# Nanobody design against a gammaproteobacterial DNA-binding protein

The target was a DNA-binding protein from Gammaproteobacteria.

Target sequence: MKINSSDWHPADIIAALKKKGTTLANLSRQSGLSSSTLSNALARPWTKGEFIIAQALDVEPYEIWPSRYIDSITNEPIKRVLRLTSTTKKKKKRKSTSKRKKINKE

Starting nanobody (VHH): EVQLVESGGGLVQAGGSLRLSCVASGITLSNRLLAWYRQPPGNERDWVATIVTSRLFYADSVKGRFTVSRDNAKNTLYLQMNSLEPEDTATYYCWDYDYDIWGQGTLVTVSS

Structure prediction before any mutation:
């Protein structure tokens, strides 16, 4: 594994998830994966795992792992595409869950 | 509605300097993955530099001579070009990764 000083340290990622009220294991299970699977995104490039973590943190994946969006040889930007996100792409990751609590006042 | 507009190009003698600007509207540039590309006359578009969050990346041909920066308050991406060479002659474009959009370009001509 190559550690790039521009990327978030794995401990910082874990701490950020905890501040959002979750854990890597919980997020993994909520995403339909085994409890240990999502940690692979911390160790190596994995587009799906990266998007799951970034979405939970409300940032873009390239904010957490800039080095994974740059070709290691040419230094050019790399386009990374999540094929399983066609429906998710339409939703646009709005923070919509907060609205459900507000309508129960009747 | 999302637009990038480059400016600052012109004619300059070899060894000179120019600063290019890319002003964005419809999006906020902070933390985004943004890049400068250039297209020499009669050639394909080549990558020049990238900024993502606070990290900077440069093509070998411009490293040490060009500096990319971002001014979040002015929503503007800059390319400071020093020690210009005739081989730097090109139309320069800024590019946004998320929207995959380009500006119209600004022409830089370096005379010897």
């Amino acid at each position: 594994m190559k550690i790039n000083s521009s990327d978030w340290h794995p401990a910082d990622i874990i701490a950020a998830l905890k501040k959002k009220g979750t854990t890597l294991a919980n997020l993994s299970r909520q995403s339909g994966l085994s409890s240990s699977t999502l940690s692979n995104a911390l160790a190596r490039p994995w587009t799906k795992g990266e998007f799951i973590i970034a979405q939970a943190l409300d940032v873009e994946p390239y904010e957490i792992w800039p080095s994974r969006y740059i070709d290691s040889i040419t230094n050019e930007p790399i386009k990374r595409v999540l094929r399983l996100t066609s429906t998710t792409k339409k939703k646009k990751k709005r923070k919509s869950t907060s609205k459900r609590k507000k309508i129960n006042k009747e | 509605e999302v637009q990038l507009v480059e400016s600052g190009g012109g004619l300059v003698q070899a060894g000179g300097s120019l600063r290019l600007s890319c002003v964005a509207s419809g999006i906020t540039l902070s933390n985004r993955l943004l890049a400068w590309y250039r297209q020499p006359p009669g050639n394909e578009r080549d990558w020049v530099a990238t900024i993502v969050t606070s990290r900077l990346f440069y093509a070998d041909s411009v490293k040490g001579r060009f500096t990319v920066s971002r001014d979040n308050a002015k929503n503007t991406l800059y390319l400071q070009m020093n020690s210009l060479e005739p081989e730097d002659t090109a139309t320069y474009y800024c590019w946004d990764y998320d929207y995959d959009i380009w500006g119209q370009g600004t022409l830089v001509t370096v005379s010897s």

The site on the target combined helical residues Y62, E63, P66 and Y69 with loop residues S6, E60, I70 and the stretch from T74 to R80. It offered aromatic and aliphatic surfaces alongside both acidic and basic side chains. Numbering is sequential along each chain and follows no antibody scheme.

All structures and effects on binding were computational predictions, not measurements. Each trial mutated the parent, meaning the best design so far, and was compared with it. Mutations always refer to the nanobody.

## Trial 1: L33R+Y97F

Scoring placed L33R+Y97F far below the parent in predicted binding. In the parent, L33 in CDR1 rested against target Y62 and P77. Y97 in CDR3 met target Y62, Y69 and K79 and hydrogen-bonded to the backbone of target R80. The variant could not be placed reliably. A charge on a nonpolar patch or the missing tyrosine hydroxyl could each have been responsible.

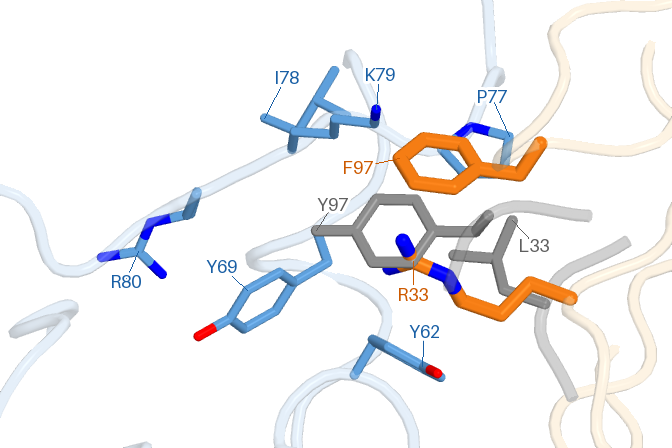
L33R+Y97F near target Y62, Y69, P77 and R80, with old side chains gray, new ones orange and target residues blue. Here and below, any dashes link polar atoms that lie close in one sampled model; the text follows the consensus of the predictions, so the two can differ.

## Trial 2: T50I+Y58K

Predicted affinity for T50I+Y58K fell sharply. In the parent's CDR2, T50 lay against target P77, while Y58 only grazed target N75. Isoleucine added bulk and lysine replaced a ring with a charge, but without a dependable model of the complex, the cause remained open.

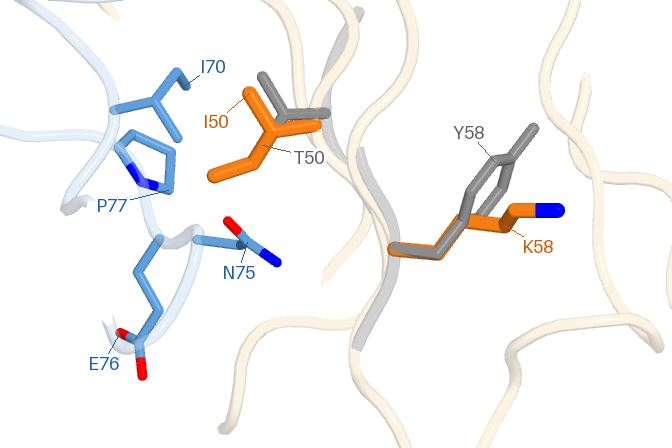
T50I+Y58K laid onto the parent's pose, near target I70, N75, E76 and P77.

## Trial 3: A35V+R55K

In the A35V+R55K variant, the modelled interaction was weakened. K55 kept arginine's contact with target S6, and V35 settled against target P77, which alanine had scarcely reached. However, the binder shifted, and both L33 and T50 lost that proline. The larger valine may have gained its contact at their expense.

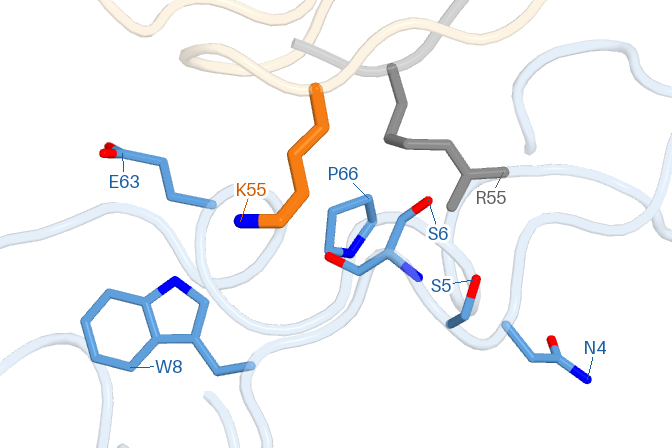
R55K near target S5, S6, E63 and P66.

## Trial 4: T50P+D98S

T50P+D98S amounted to a large predicted loss for binding. T50 had contacted target P77, while D98 had leaned on and hydrogen-bonded to target Y62, close to the like charge of target E60. No trustworthy pose emerged. Proline lacks a backbone hydrogen-bond donor and may have distorted the strand, although its effect was not isolated.

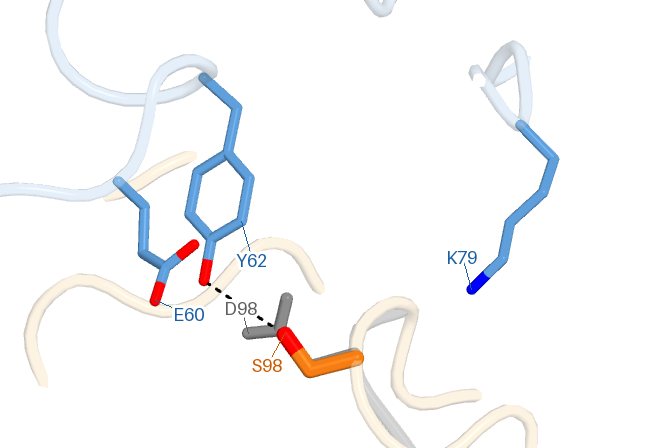
D98S near target E60, Y62 and K79.

## Trial 5: S30K+F57N

Computed binding put S30K+F57N about level with the parent, which was retained. Position 30 had no stable target contact before or after, and N57 still met target I70 as phenylalanine had. R55 moved from target S6 to S67, while L33 and T50 lost target P77. Those particular proline contacts therefore seemed dispensable.

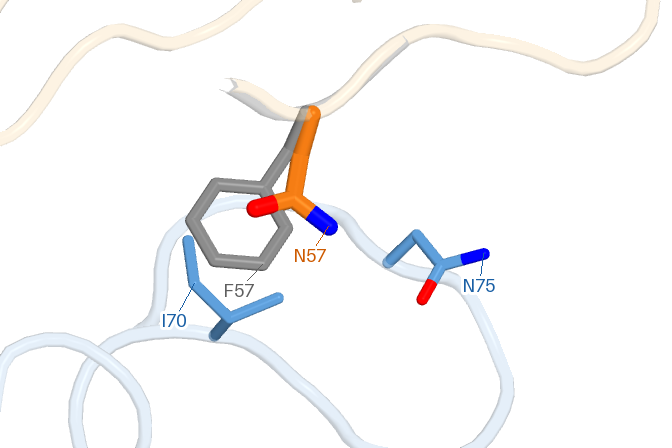
F57N near target I70 and N75, with the parent laid onto the new pose.

## Trial 6: N31L+Y97W

Expected affinity dropped steeply with N31L+Y97W, and the binder's placement became uncertain. N31 had contacted target E63, an unlikely partner for leucine. Y97 had sat among target Y62, Y69 and K79, where the larger tryptophan might neither fit nor reproduce the hydrogen bond to target R80.

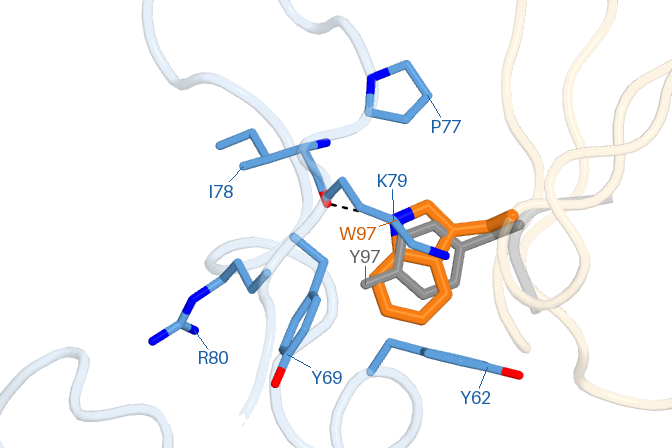
Y97W near target Y62, Y69, K79 and R80.

## Trial 7: T50L+D100H

With T50L+D100H, the predicted interaction was greatly weakened, leaving no reliable complex to inspect. T50 had adjoined target P77, and D100 had formed a salt bridge with target K79. Mostly neutral histidine would be a poor substitute in that charge pair, and leucine may have crowded the proline.

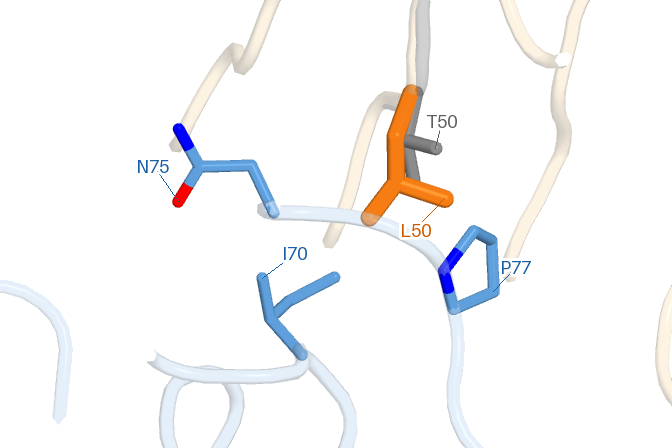
T50L laid onto the parent's pose, near target I70, N75 and P77.

## Trial 8: V52I

V52I was a predicted gain for binding, and the variant became the parent. Like valine, I52 in CDR2 sat against target Y62 and P66. Its extra carbon probably filled this nonpolar patch more fully. L33 lost its contact with target P77, evidently without cancelling the benefit.

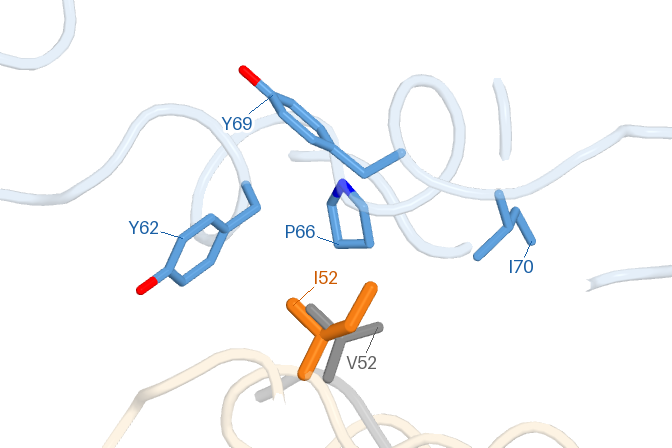
V52I near target Y62, P66, Y69 and I70.

## Trial 9: L33D

The prediction ranked L33D far below the new parent. L33 had lain against the rings of target Y62 and Y69, whereas the aspartate variant found no convincing pose. This single mutation suggested that the aromatic surface could not compensate for stripping water from a short, charged side chain.

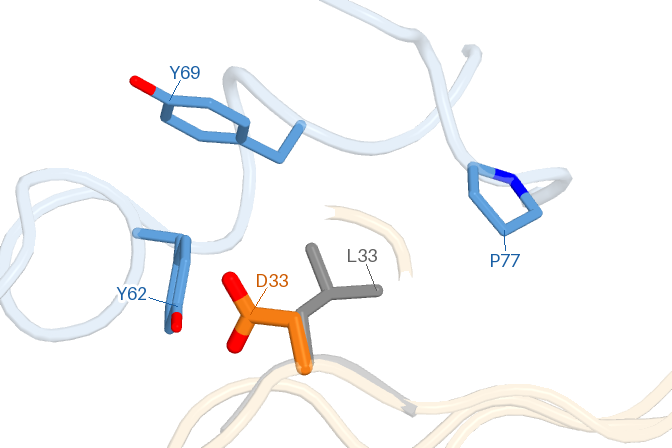
L33D laid onto the parent's pose, near target Y62, Y69 and P77.

## Trial 10: R32W+D100Y

Predicted affinity for R32W+D100Y was much lower, and the binding geometry was unresolved. In this parent, R32 only brushed target Y62 and D100 hardly reached target K79. Both mutations exchanged a charge for a large ring, but such faint contacts did not explain the size of the loss.

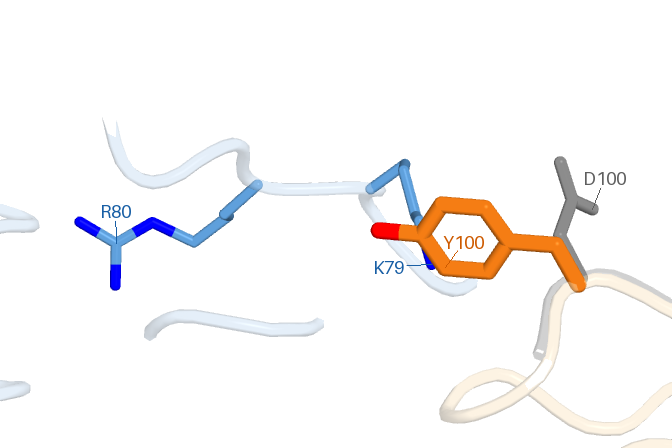
D100Y laid onto the parent's pose, near target K79 and R80.

## Trial 11: R55L+F57Y

In R55L+F57Y, the computed interaction was strengthened, and both CDR2 mutations were carried forward. R55 had hydrogen-bonded to the backbone of target S5 and S6. Leucine gave up those bonds but stayed against target S6 and reached target P66. Y57 kept the contact with target I70, which I52 now shared. A more continuous nonpolar surface plausibly outweighed the lost bonds, though neither mutation was tested alone.

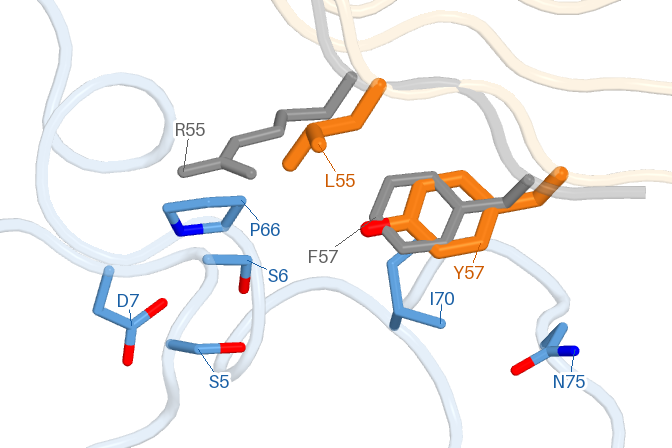
R55L+F57Y near target S5, S6, P66, I70 and N75.

## Trial 12: D98T+Y99R

D98T+Y99R counted as a gain in modelled binding, and both CDR3 mutations joined the parent. T98 lost aspartate's packing against target Y62 but kept a hydrogen bond to it, without placing a negative charge beside target E60. Position 99 made no lasting target contact as either residue. Relief of repulsion was a likely explanation, although R99 could have contributed indirectly.

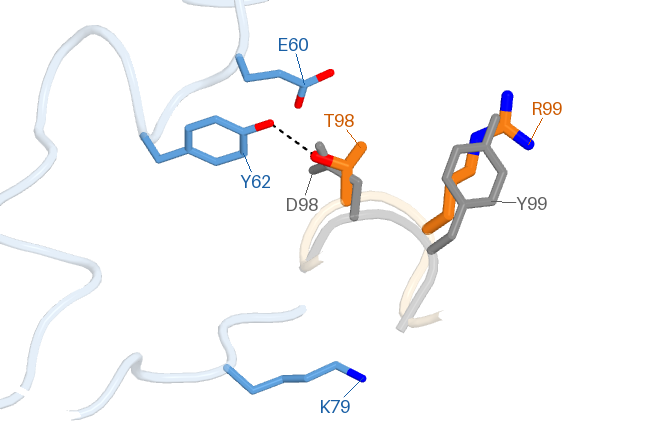
D98T+Y99R near target E60, Y62 and K79.

## Trial 13: T53S

Scoring left T53S roughly level with the parent in predicted binding, and it was not adopted. T53 in CDR2 had rested on target E63, which the smaller serine only skimmed. The threonine methyl group appeared to contribute little.

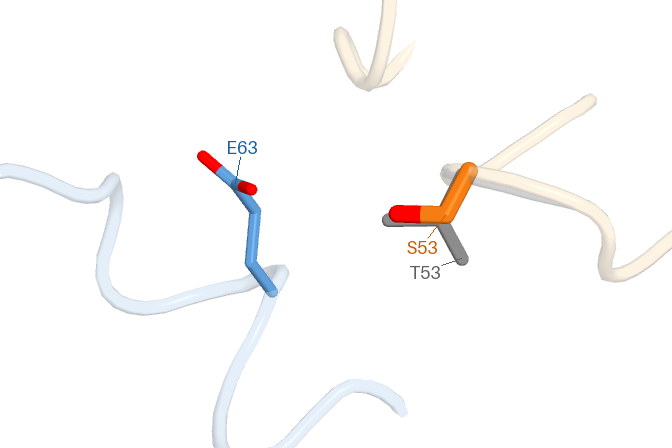
T53S beside target E63.

## Trial 14: L33W

Computed affinity for L33W went down substantially. Tryptophan kept leucine's contact with target Y62 and added target P77, while T98 gained target E60. Meanwhile, I52 lost target P66 and W95 in CDR3 lost target P77. The bulky ring seemed to displace neighbours whose contacts mattered more than the new ones.

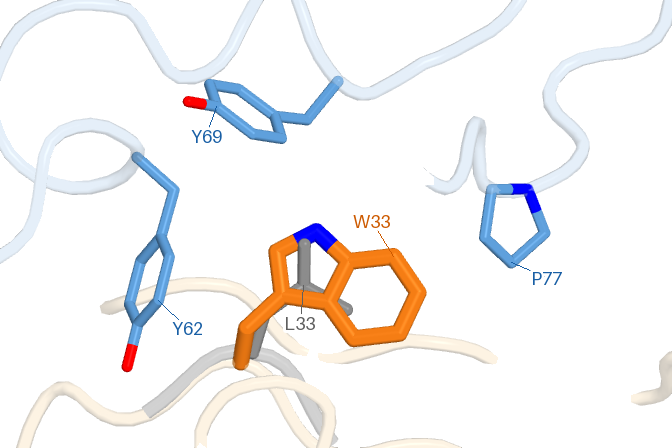
L33W near target Y62, Y69 and P77.

## Trial 15: T53V

In the T53V variant, the predicted interaction was essentially preserved, and the parent stayed unchanged. Valine, similar to threonine in shape, maintained the contact with target E63. Together with T53S, this suggested that neither the hydroxyl nor the methyl group was individually needed.

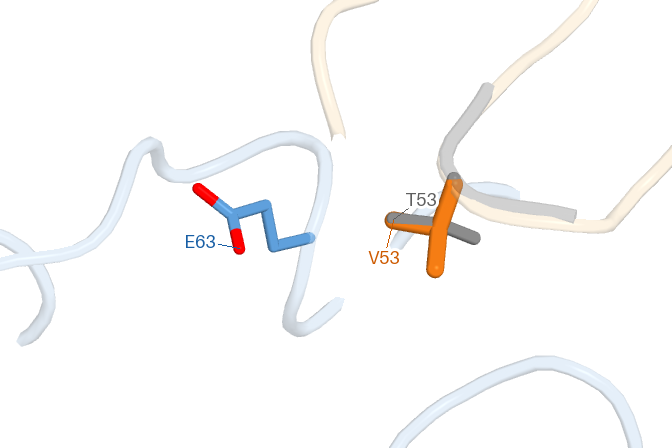
T53V beside target E63.

## Trial 16: T53L+Y97L

T53L+Y97L came out as a major loss for predicted binding. L53 still met target E63. L97, however, retained only target Y62, losing target Y69 and K79 and the hydrogen bond to target R80. Given the tolerance of position 53 for smaller changes, removal of the tyrosine was the likelier cause.

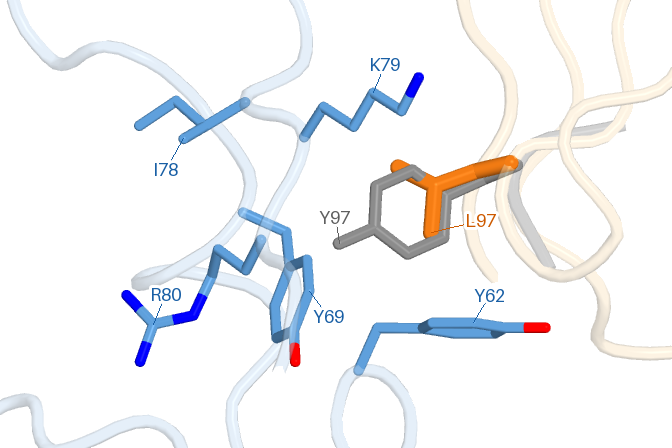
Y97L near target Y62, Y69, K79 and R80.

## Trial 17: R32K+T50I

Modelling placed R32K+T50I far beneath the parent. R32 had grazed target Y62, and K32 made similarly faint contact with target E60, Y62 and E63. I50 pressed against target P77, which threonine had only just reached, while framework residue W47 lost that proline. Crowding at position 50 would fit the earlier isoleucine and leucine variants, but each carried a second mutation.

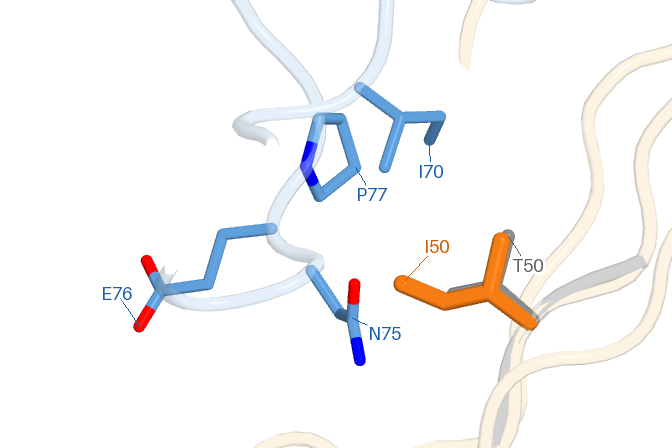
T50I near target I70, N75, E76 and P77, with the parent laid onto the new pose.

## Trial 18: L33I

Predicted affinity for L33I went down. Isoleucine kept target Y62 and added target Y69, and the backbone of N31 gained a hydrogen bond to target Y62. However, Y97 lost its packing against that same tyrosine, T98 lost its hydrogen bond to it, and I52 lost target I70. Moving the side-chain branch closer to the backbone apparently unsettled the surrounding fit.

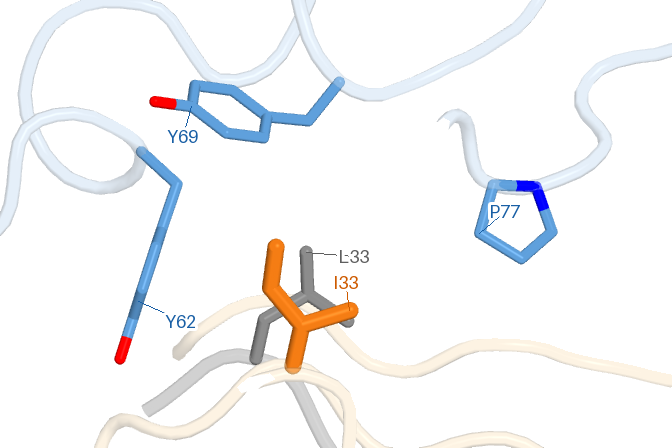
L33I near target Y62, Y69 and P77.

## The resulting design and the target's preferences

The best design came from trial 12 and carried V52I+R55L+F57Y+D98T+Y99R. Its predicted binding was far better than that of the starting nanobody, and its interface was modelled with confidence.

Final sequence: EVQLVESGGGLVQAGGSLRLSCVASGITLSNRLLAWYRQPPGNERDWVATIITSLLYYADSVKGRFTVSRDNAKNTLYLQMNSLEPEDTATYYCWDYTRDIWGQGTLVTVSS

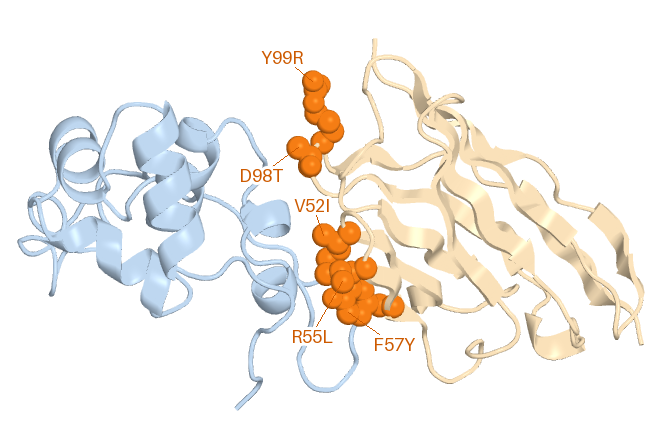
The whole final complex, with the target pale blue, the binder pale orange and side chains that differ from the start as orange spheres.

The predictions favored a close fit around target Y62. Leucine at binder position 33 outperformed charged, larger and differently branched replacements. Tyrosine at 97 joined ring packing to a hydrogen bond with the backbone of target R80. At 98, the preferred design had a neutral hydrogen-bonding side chain near acidic target E60, introduced together with R99.

Across target P66 and I70, the predictions favored nonpolar coverage from I52 and the L55 and Y57 pair, while position 53 accepted serine, threonine or valine. W47 covered target N75 to P77, W95 met target P77 and K79, and D100 formed a salt bridge with target K79. The two tryptophans were never varied.

The predictions argued against charge or extra bulk at 33 and against replacing T50, Y97 or D100, although the evidence for those three came only from paired mutations. They also generally disfavored side chains that gained a contact while pushing their neighbours off the target.